A tyrosine on a helix of the ribosomal processing cysteine protease Prp, from Acidaminococcaceae, offered a broad aromatic surface in a site otherwise rich in charged side chains. A nanobody modelled against this site was altered one substitution at a time, always starting from the best design so far. Nothing was measured in a laboratory: the structures were predicted, and each effect was judged by computation.

The target sequence was: MITIDLYRNHKGEITGFRSQGHAGDAPAGESVICAWVSAATQMALVGLEQQLKYPVDYQVDQDKGVLQVTLQRTPDIKTQTLLGSMETVLYQLAEQCPQDVRIREHGGEMNV

The starting nanobody was: EVQLVESGGGLVQAGGSLRLSCVASGINANLDKMAWYRQPPGNERDWVATIIGKYITDADSVKGRFTVSRDNAKNTLYLQMNSLEPEDTATYYCWDRGDYIWGQGTLVTVSS

Residues were numbered sequentially along each chain, not by an antibody scheme. In the starting model, the target's tyrosine, Y91, touched the binder's T50, I52 and Y55 from CDR2 and R97 from CDR3. Binder Y55 and T57 hydrogen-bonded to the backbone of target I103, on a strand beside the helix. From the nanobody's framework, W47 lay against target R104 and E105, and D60 formed a salt bridge with target R102.

The first variant changed I to Y at position 52, in CDR2, and predicted affinity rose. The isoleucine had rested against target Y91, and the tyrosine did the same, while binder R97 lost its salt bridge to target E105. An aromatic ring may have suited its aromatic neighbour better than a branched aliphatic side chain did, although no new contact accounted for the gain. Y52 was carried forward.

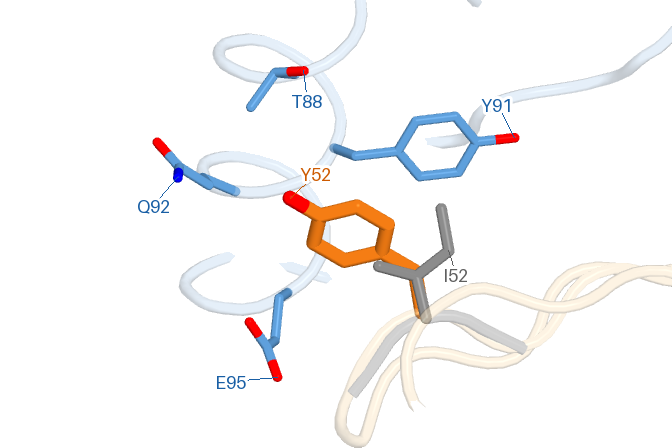
I to Y at binder position 52, with the old side chain in gray, the new one in orange and target T88, Y91, Q92 and E95 in blue. In every panel, a dashed line is a polar contact in that particular model; a bond that most other predictions lack is treated as absent in the text.

Substituting Y to W at position 55, also in CDR2, was predicted to be very harmful. The tyrosine had lain against target Y91, A94, E95 and P98 while hydrogen-bonding to the backbone of I103. With tryptophan, the nanobody could not be placed reliably on the target. The indole is larger and carries its hydrogen-bond donor in a different place, so it probably could not satisfy both the packing and the bond. Y55 was retained.

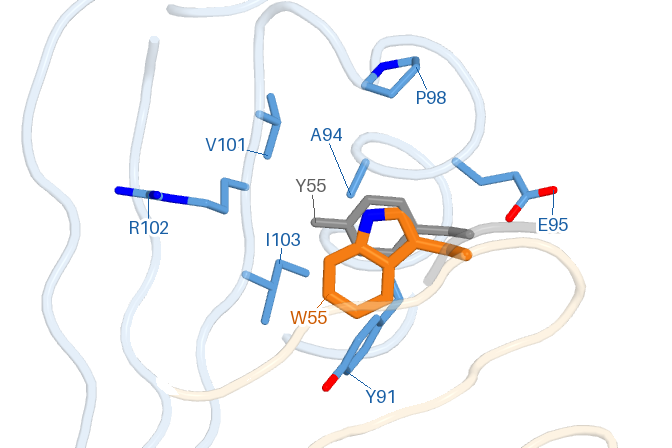
Y to W at binder position 55, among target residues including Y91, A94, E95, P98 and I103.

With T to W at position 50, predicted affinity fell sharply. The small CDR2 threonine had touched target Y91, whereas the variant yielded no dependable model of the complex. Several binder side chains already gathered around that tyrosine, and there may have been no room for an indole among them. The threonine stayed.

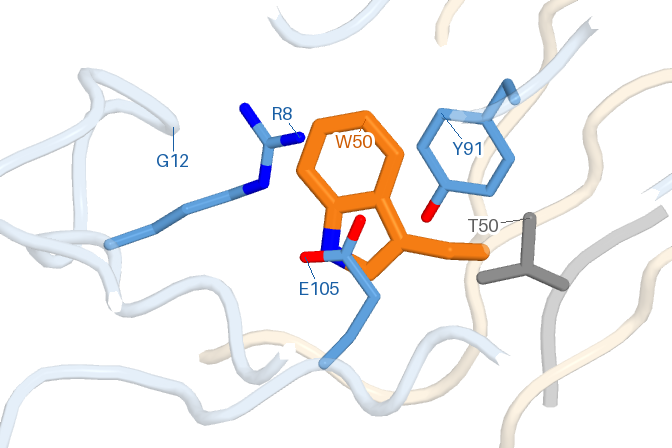
T to W at binder position 50, with target R8, G12, Y91 and E105.

The next substitution, Y to S at position 52, was predicted to be helpful. Despite its small size, serine kept the contact with target Y91. In addition, binder Y55 and T57 now packed against target I103, the residue whose backbone they bonded to. Removing bulk at one position plausibly let the rest of CDR2 settle closer to the target's strand. The S52 variant became the best design so far.

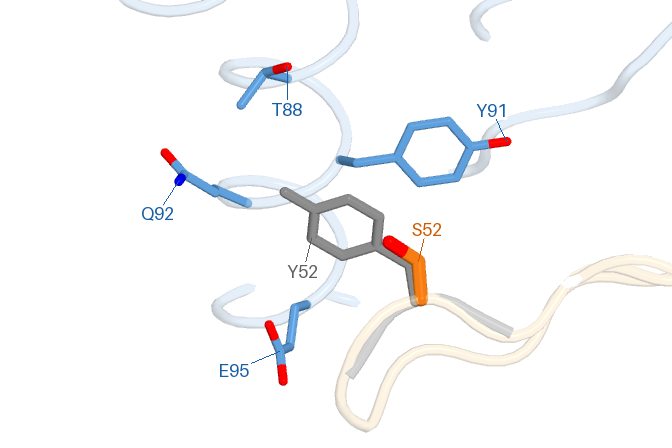
Y to S at binder position 52, beside target T88, Y91, Q92 and E95.

Changing S to V at position 52 brought a large fall in predicted affinity. Valine still touched target Y91, but binder Y55 no longer packed against target I103, nor binder R97 against target E87. Like the original isoleucine, valine branches at the beta carbon, and bulk so near the backbone may have nudged the surrounding interface out of place. Serine was kept.

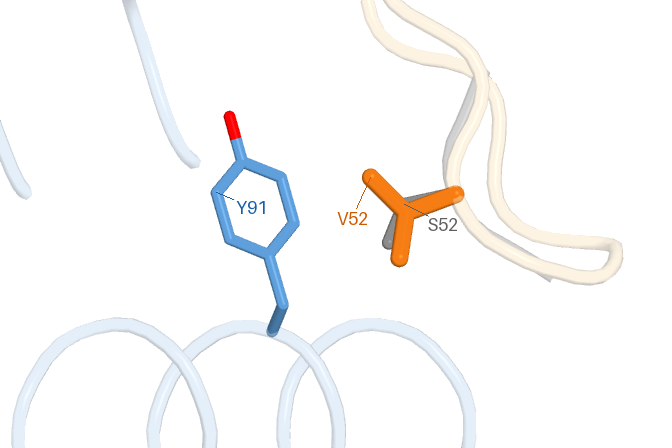
S to V at binder position 52, next to target Y91.

K to H at position 54, in CDR2, was predicted to be harmless, with affinity about unchanged. Both residues leaned on target E95 and hydrogen-bonded to it through their own backbone. A main-chain bond does not require a particular side chain, which probably explained the tolerance. With no clear gain, the best design so far retained K54.

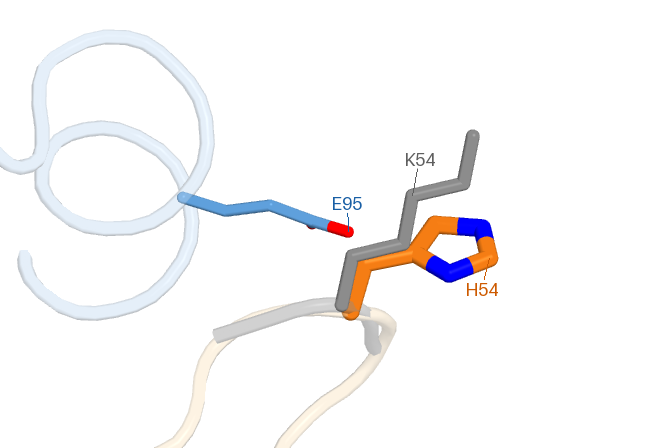
K to H at binder position 54, next to target E95.

After D to L at position 58, predicted affinity fell. The backbone of this CDR2 aspartate had hydrogen-bonded to target R102, but the leucine made no lasting contact with the target. Even a main-chain bond can depend indirectly on the side chain: aspartate may have supported the local conformation, or its negative charge may have suited the nearby arginine. The substitution was dropped.

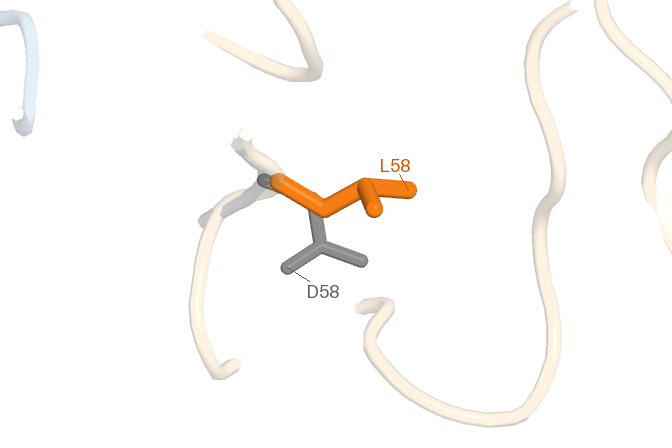
D to L at binder position 58, with no target residue near enough to be drawn.

Y to D at position 55 lowered predicted affinity greatly. In the best design so far, the tyrosine spanned target Y91, A94, E95, P98 and I103 and bonded to the I103 backbone. With aspartate, no trustworthy binding arrangement emerged. So short a side chain was unlikely to bridge helix and strand, and it would have brought negative charge close to target E95. The variant was set aside.

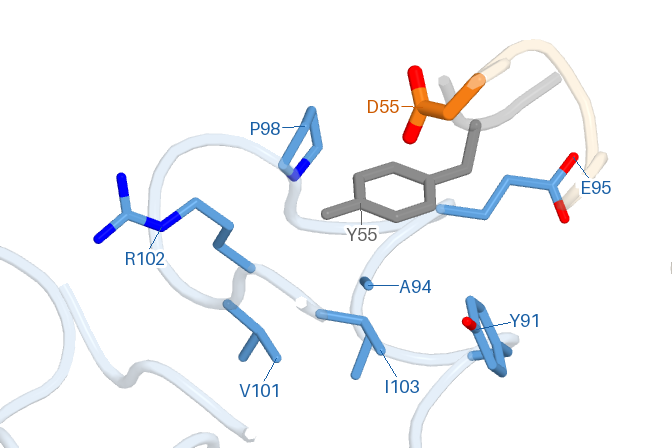
Y to D at binder position 55, with target residues including Y91, E95, P98 and I103.

The substitution Y to F at position 55 was predicted to be severely harmful. Phenylalanine preserves the ring that had packed between the target's helix and strand and lacks only the hydroxyl, yet the complex could no longer be modelled with confidence. This comparison isolated a single chemical group. It suggested that the hydroxyl, presumably through its hydrogen bond to the backbone of target I103, was needed along with the ring. Y55 remained.

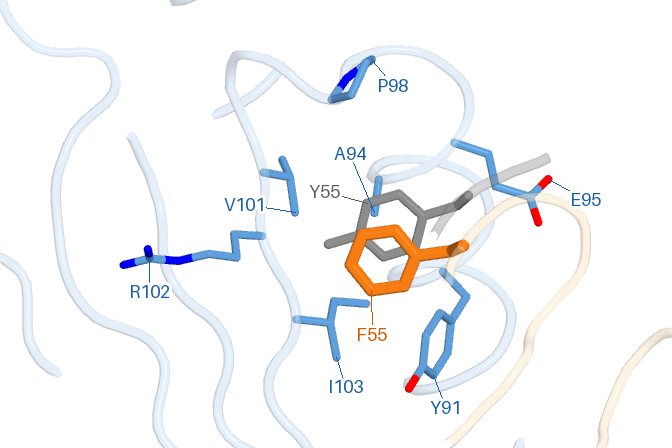
Y to F at binder position 55, with target residues including Y91, A94, V101 and I103.

When the change was Y to N at position 55, predicted affinity dropped steeply. The tyrosine's contacts gave way to an uncertain placement of the whole nanobody. Asparagine can donate a hydrogen bond, but it probably lacked the reach to find target I103 and the surface to replace the ring. Because it is neutral, the result also suggested that charge had not been aspartate's only difficulty. Tyrosine was again kept.

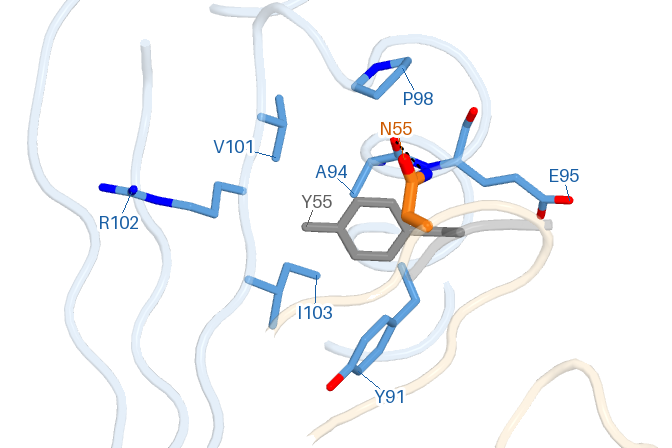
Y to N at binder position 55, with target residues including Y91, E95, R102 and I103.

In CDR3, Y to F at position 100 raised predicted affinity. The tyrosine had touched only target G12, whereas phenylalanine lay along K11, G12 and E13 of the same loop. Binder W102, in the framework, also gained a hydrogen bond to the backbone of target K11. Burying a hydroxyl without a partner is costly, so its removal may have let the ring approach the loop more closely. The same chemical change thus had opposite predicted effects at positions 55 and 100. F100 joined S52 in the best design so far.

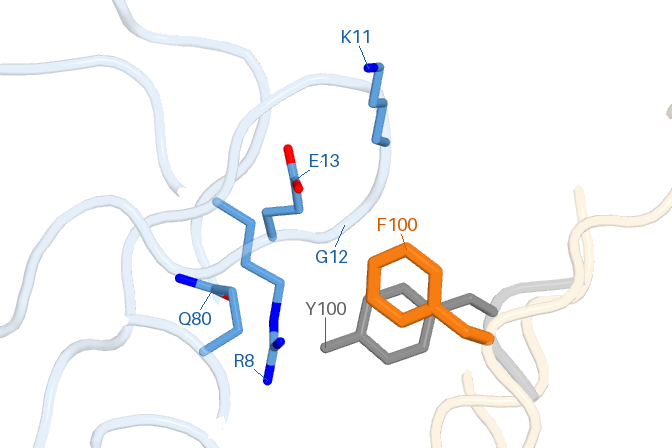
Y to F at binder position 100, with target R8, K11, G12, E13 and Q80.

K to W at position 33, in CDR1, was predicted to do considerable harm. The lysine had only grazed target T88, yet the tryptophan variant had no reliable docked structure. Losing so slight a contact did not explain the result, although crowding by the indole or loss of the positive charge might have contributed. K33 was left in place.

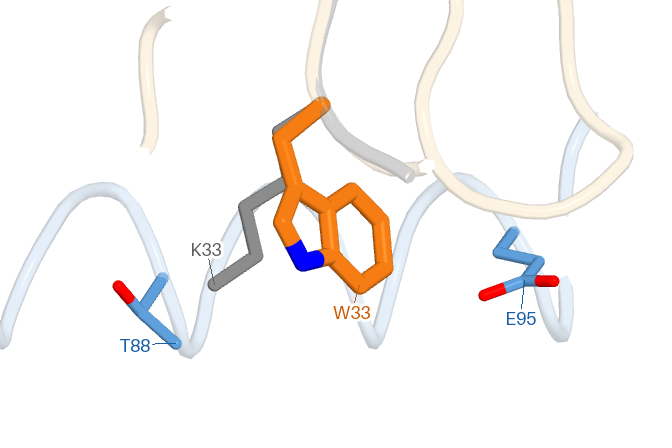
K to W at binder position 33, laid onto the earlier design's pose, with target T88 and E95.

S to Y at position 52, now in the presence of F100, made predicted affinity fall a long way. Both side chains touched target Y91, so the contacts did not account for the difference. The direction agreed with the earlier comparison, however: tyrosine had improved on isoleucine, but serine had improved on tyrosine. S52 stayed.

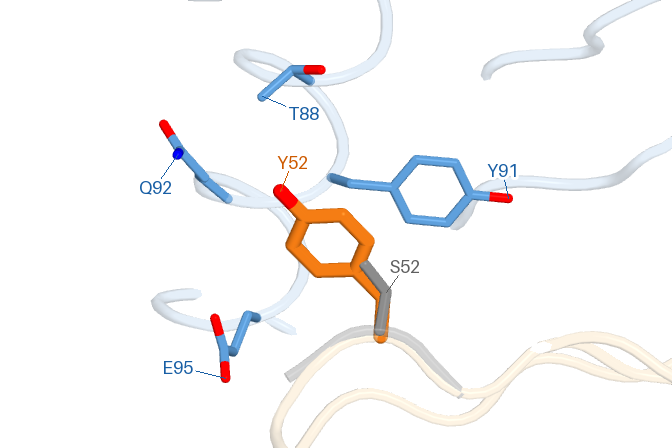
S to Y at binder position 52, beside target T88, Y91, Q92 and E95.

Y to D at position 55 was then repeated on the design containing F100 and was again predicted to be very harmful. Without the tyrosine's packing and its bond to target I103, no convincing complex formed in the prediction. The added CDR3 contacts apparently could not compensate for this loss in CDR2, and Y55 was retained.

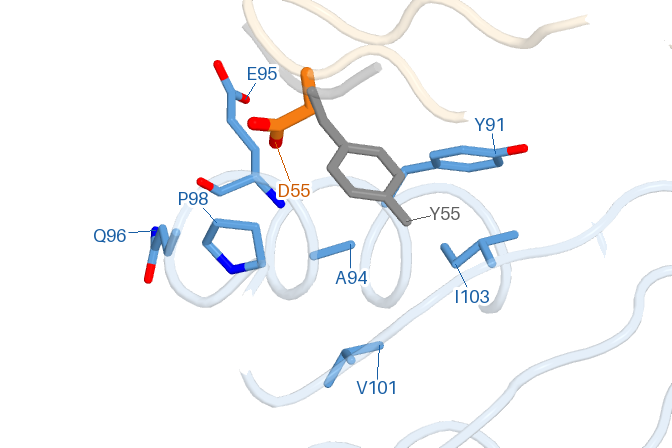
Y to D at binder position 55, laid onto the earlier design's pose, with target residues including Y91, E95, Q96 and I103.

For F to D at position 100, the fall in predicted affinity was large. Phenylalanine had covered target K11, G12 and E13, while aspartate left the nanobody's position unresolved. The nearby lysine might have seemed a partner for an acid, but the loop also carried a glutamate, and a small charged group probably could not replace a flat nonpolar surface. F100 was kept.

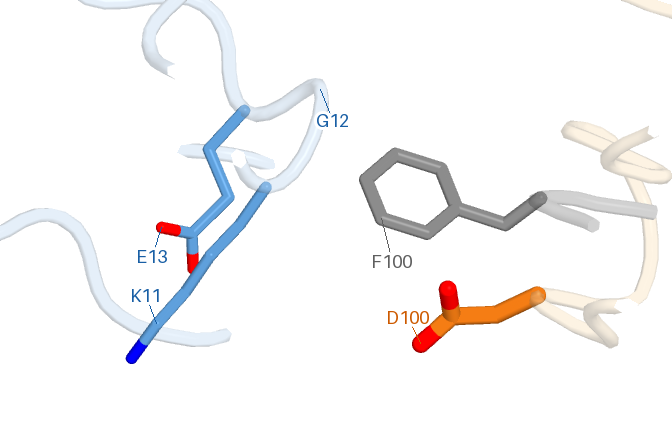
F to D at binder position 100, with target K11, G12 and E13.

S to V at position 52, tried this time alongside F100, sharply reduced predicted affinity. Valine touched target Y91 just as serine had, so that contact offered no explanation. The repeated result was consistent with a position that accommodated beta branching poorly, and serine remained.

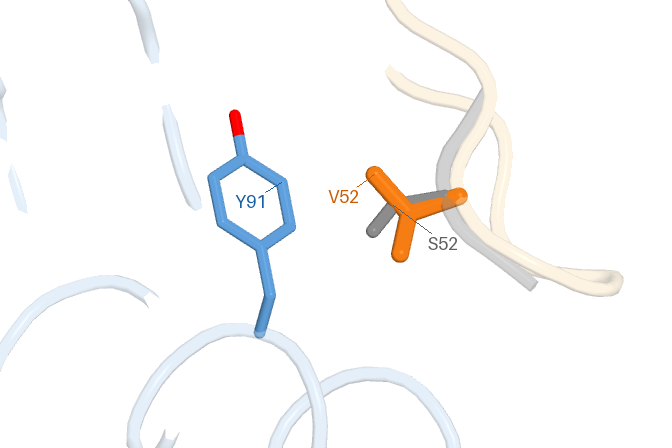
S to V at binder position 52, shown with target Y91.

The best design overall carried I to S at position 52 and Y to F at position 100. Its interface was modelled with confidence, and its predicted affinity was far above that of the starting nanobody.

Its sequence was: EVQLVESGGGLVQAGGSLRLSCVASGINANLDKMAWYRQPPGNERDWVATISGKYITDADSVKGRFTVSRDNAKNTLYLQMNSLEPEDTATYYCWDRGDFIWGQGTLVTVSS

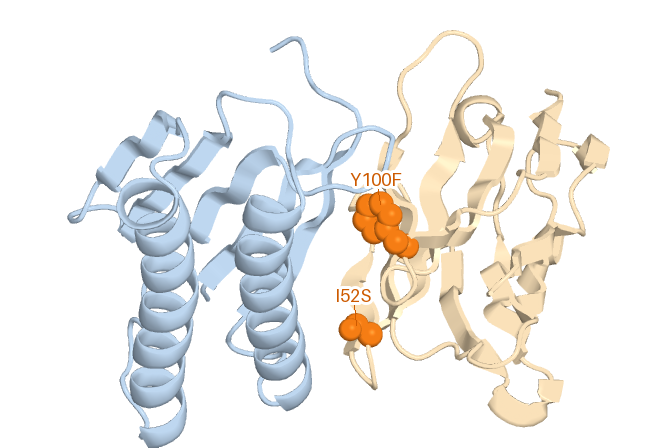
The whole final complex, with the target in pale blue, the binder in pale orange and the side chains that differ from the start as orange spheres.

Taken together, the predictions favored a binder that held the target's helix and neighbouring strand with CDR2 and the K11 to E13 loop with CDR3. Binder position 55 needed tyrosine, apparently both for a ring to pack among target Y91, A94, E95 and P98 and for a hydroxyl to reach the backbone of I103. Position 52, against target Y91, did best with a small, unbranched serine, and position 100 with the nonpolar ring of phenylalanine. Position 54, which bonded through its backbone, accepted lysine or histidine.

In the final model, binder T57 also bonded to target I103, binder W47 lay against target R104 and E105, and salt bridges joined binder D60 to target R102 and binder R97 to target E87, although none of these positions was varied. The predictions argued against tryptophan at binder positions 33 and 50, beta-branched or bulky residues at 52, leucine at 58, aspartate at 100, and every replacement tried for Y55, even phenylalanine.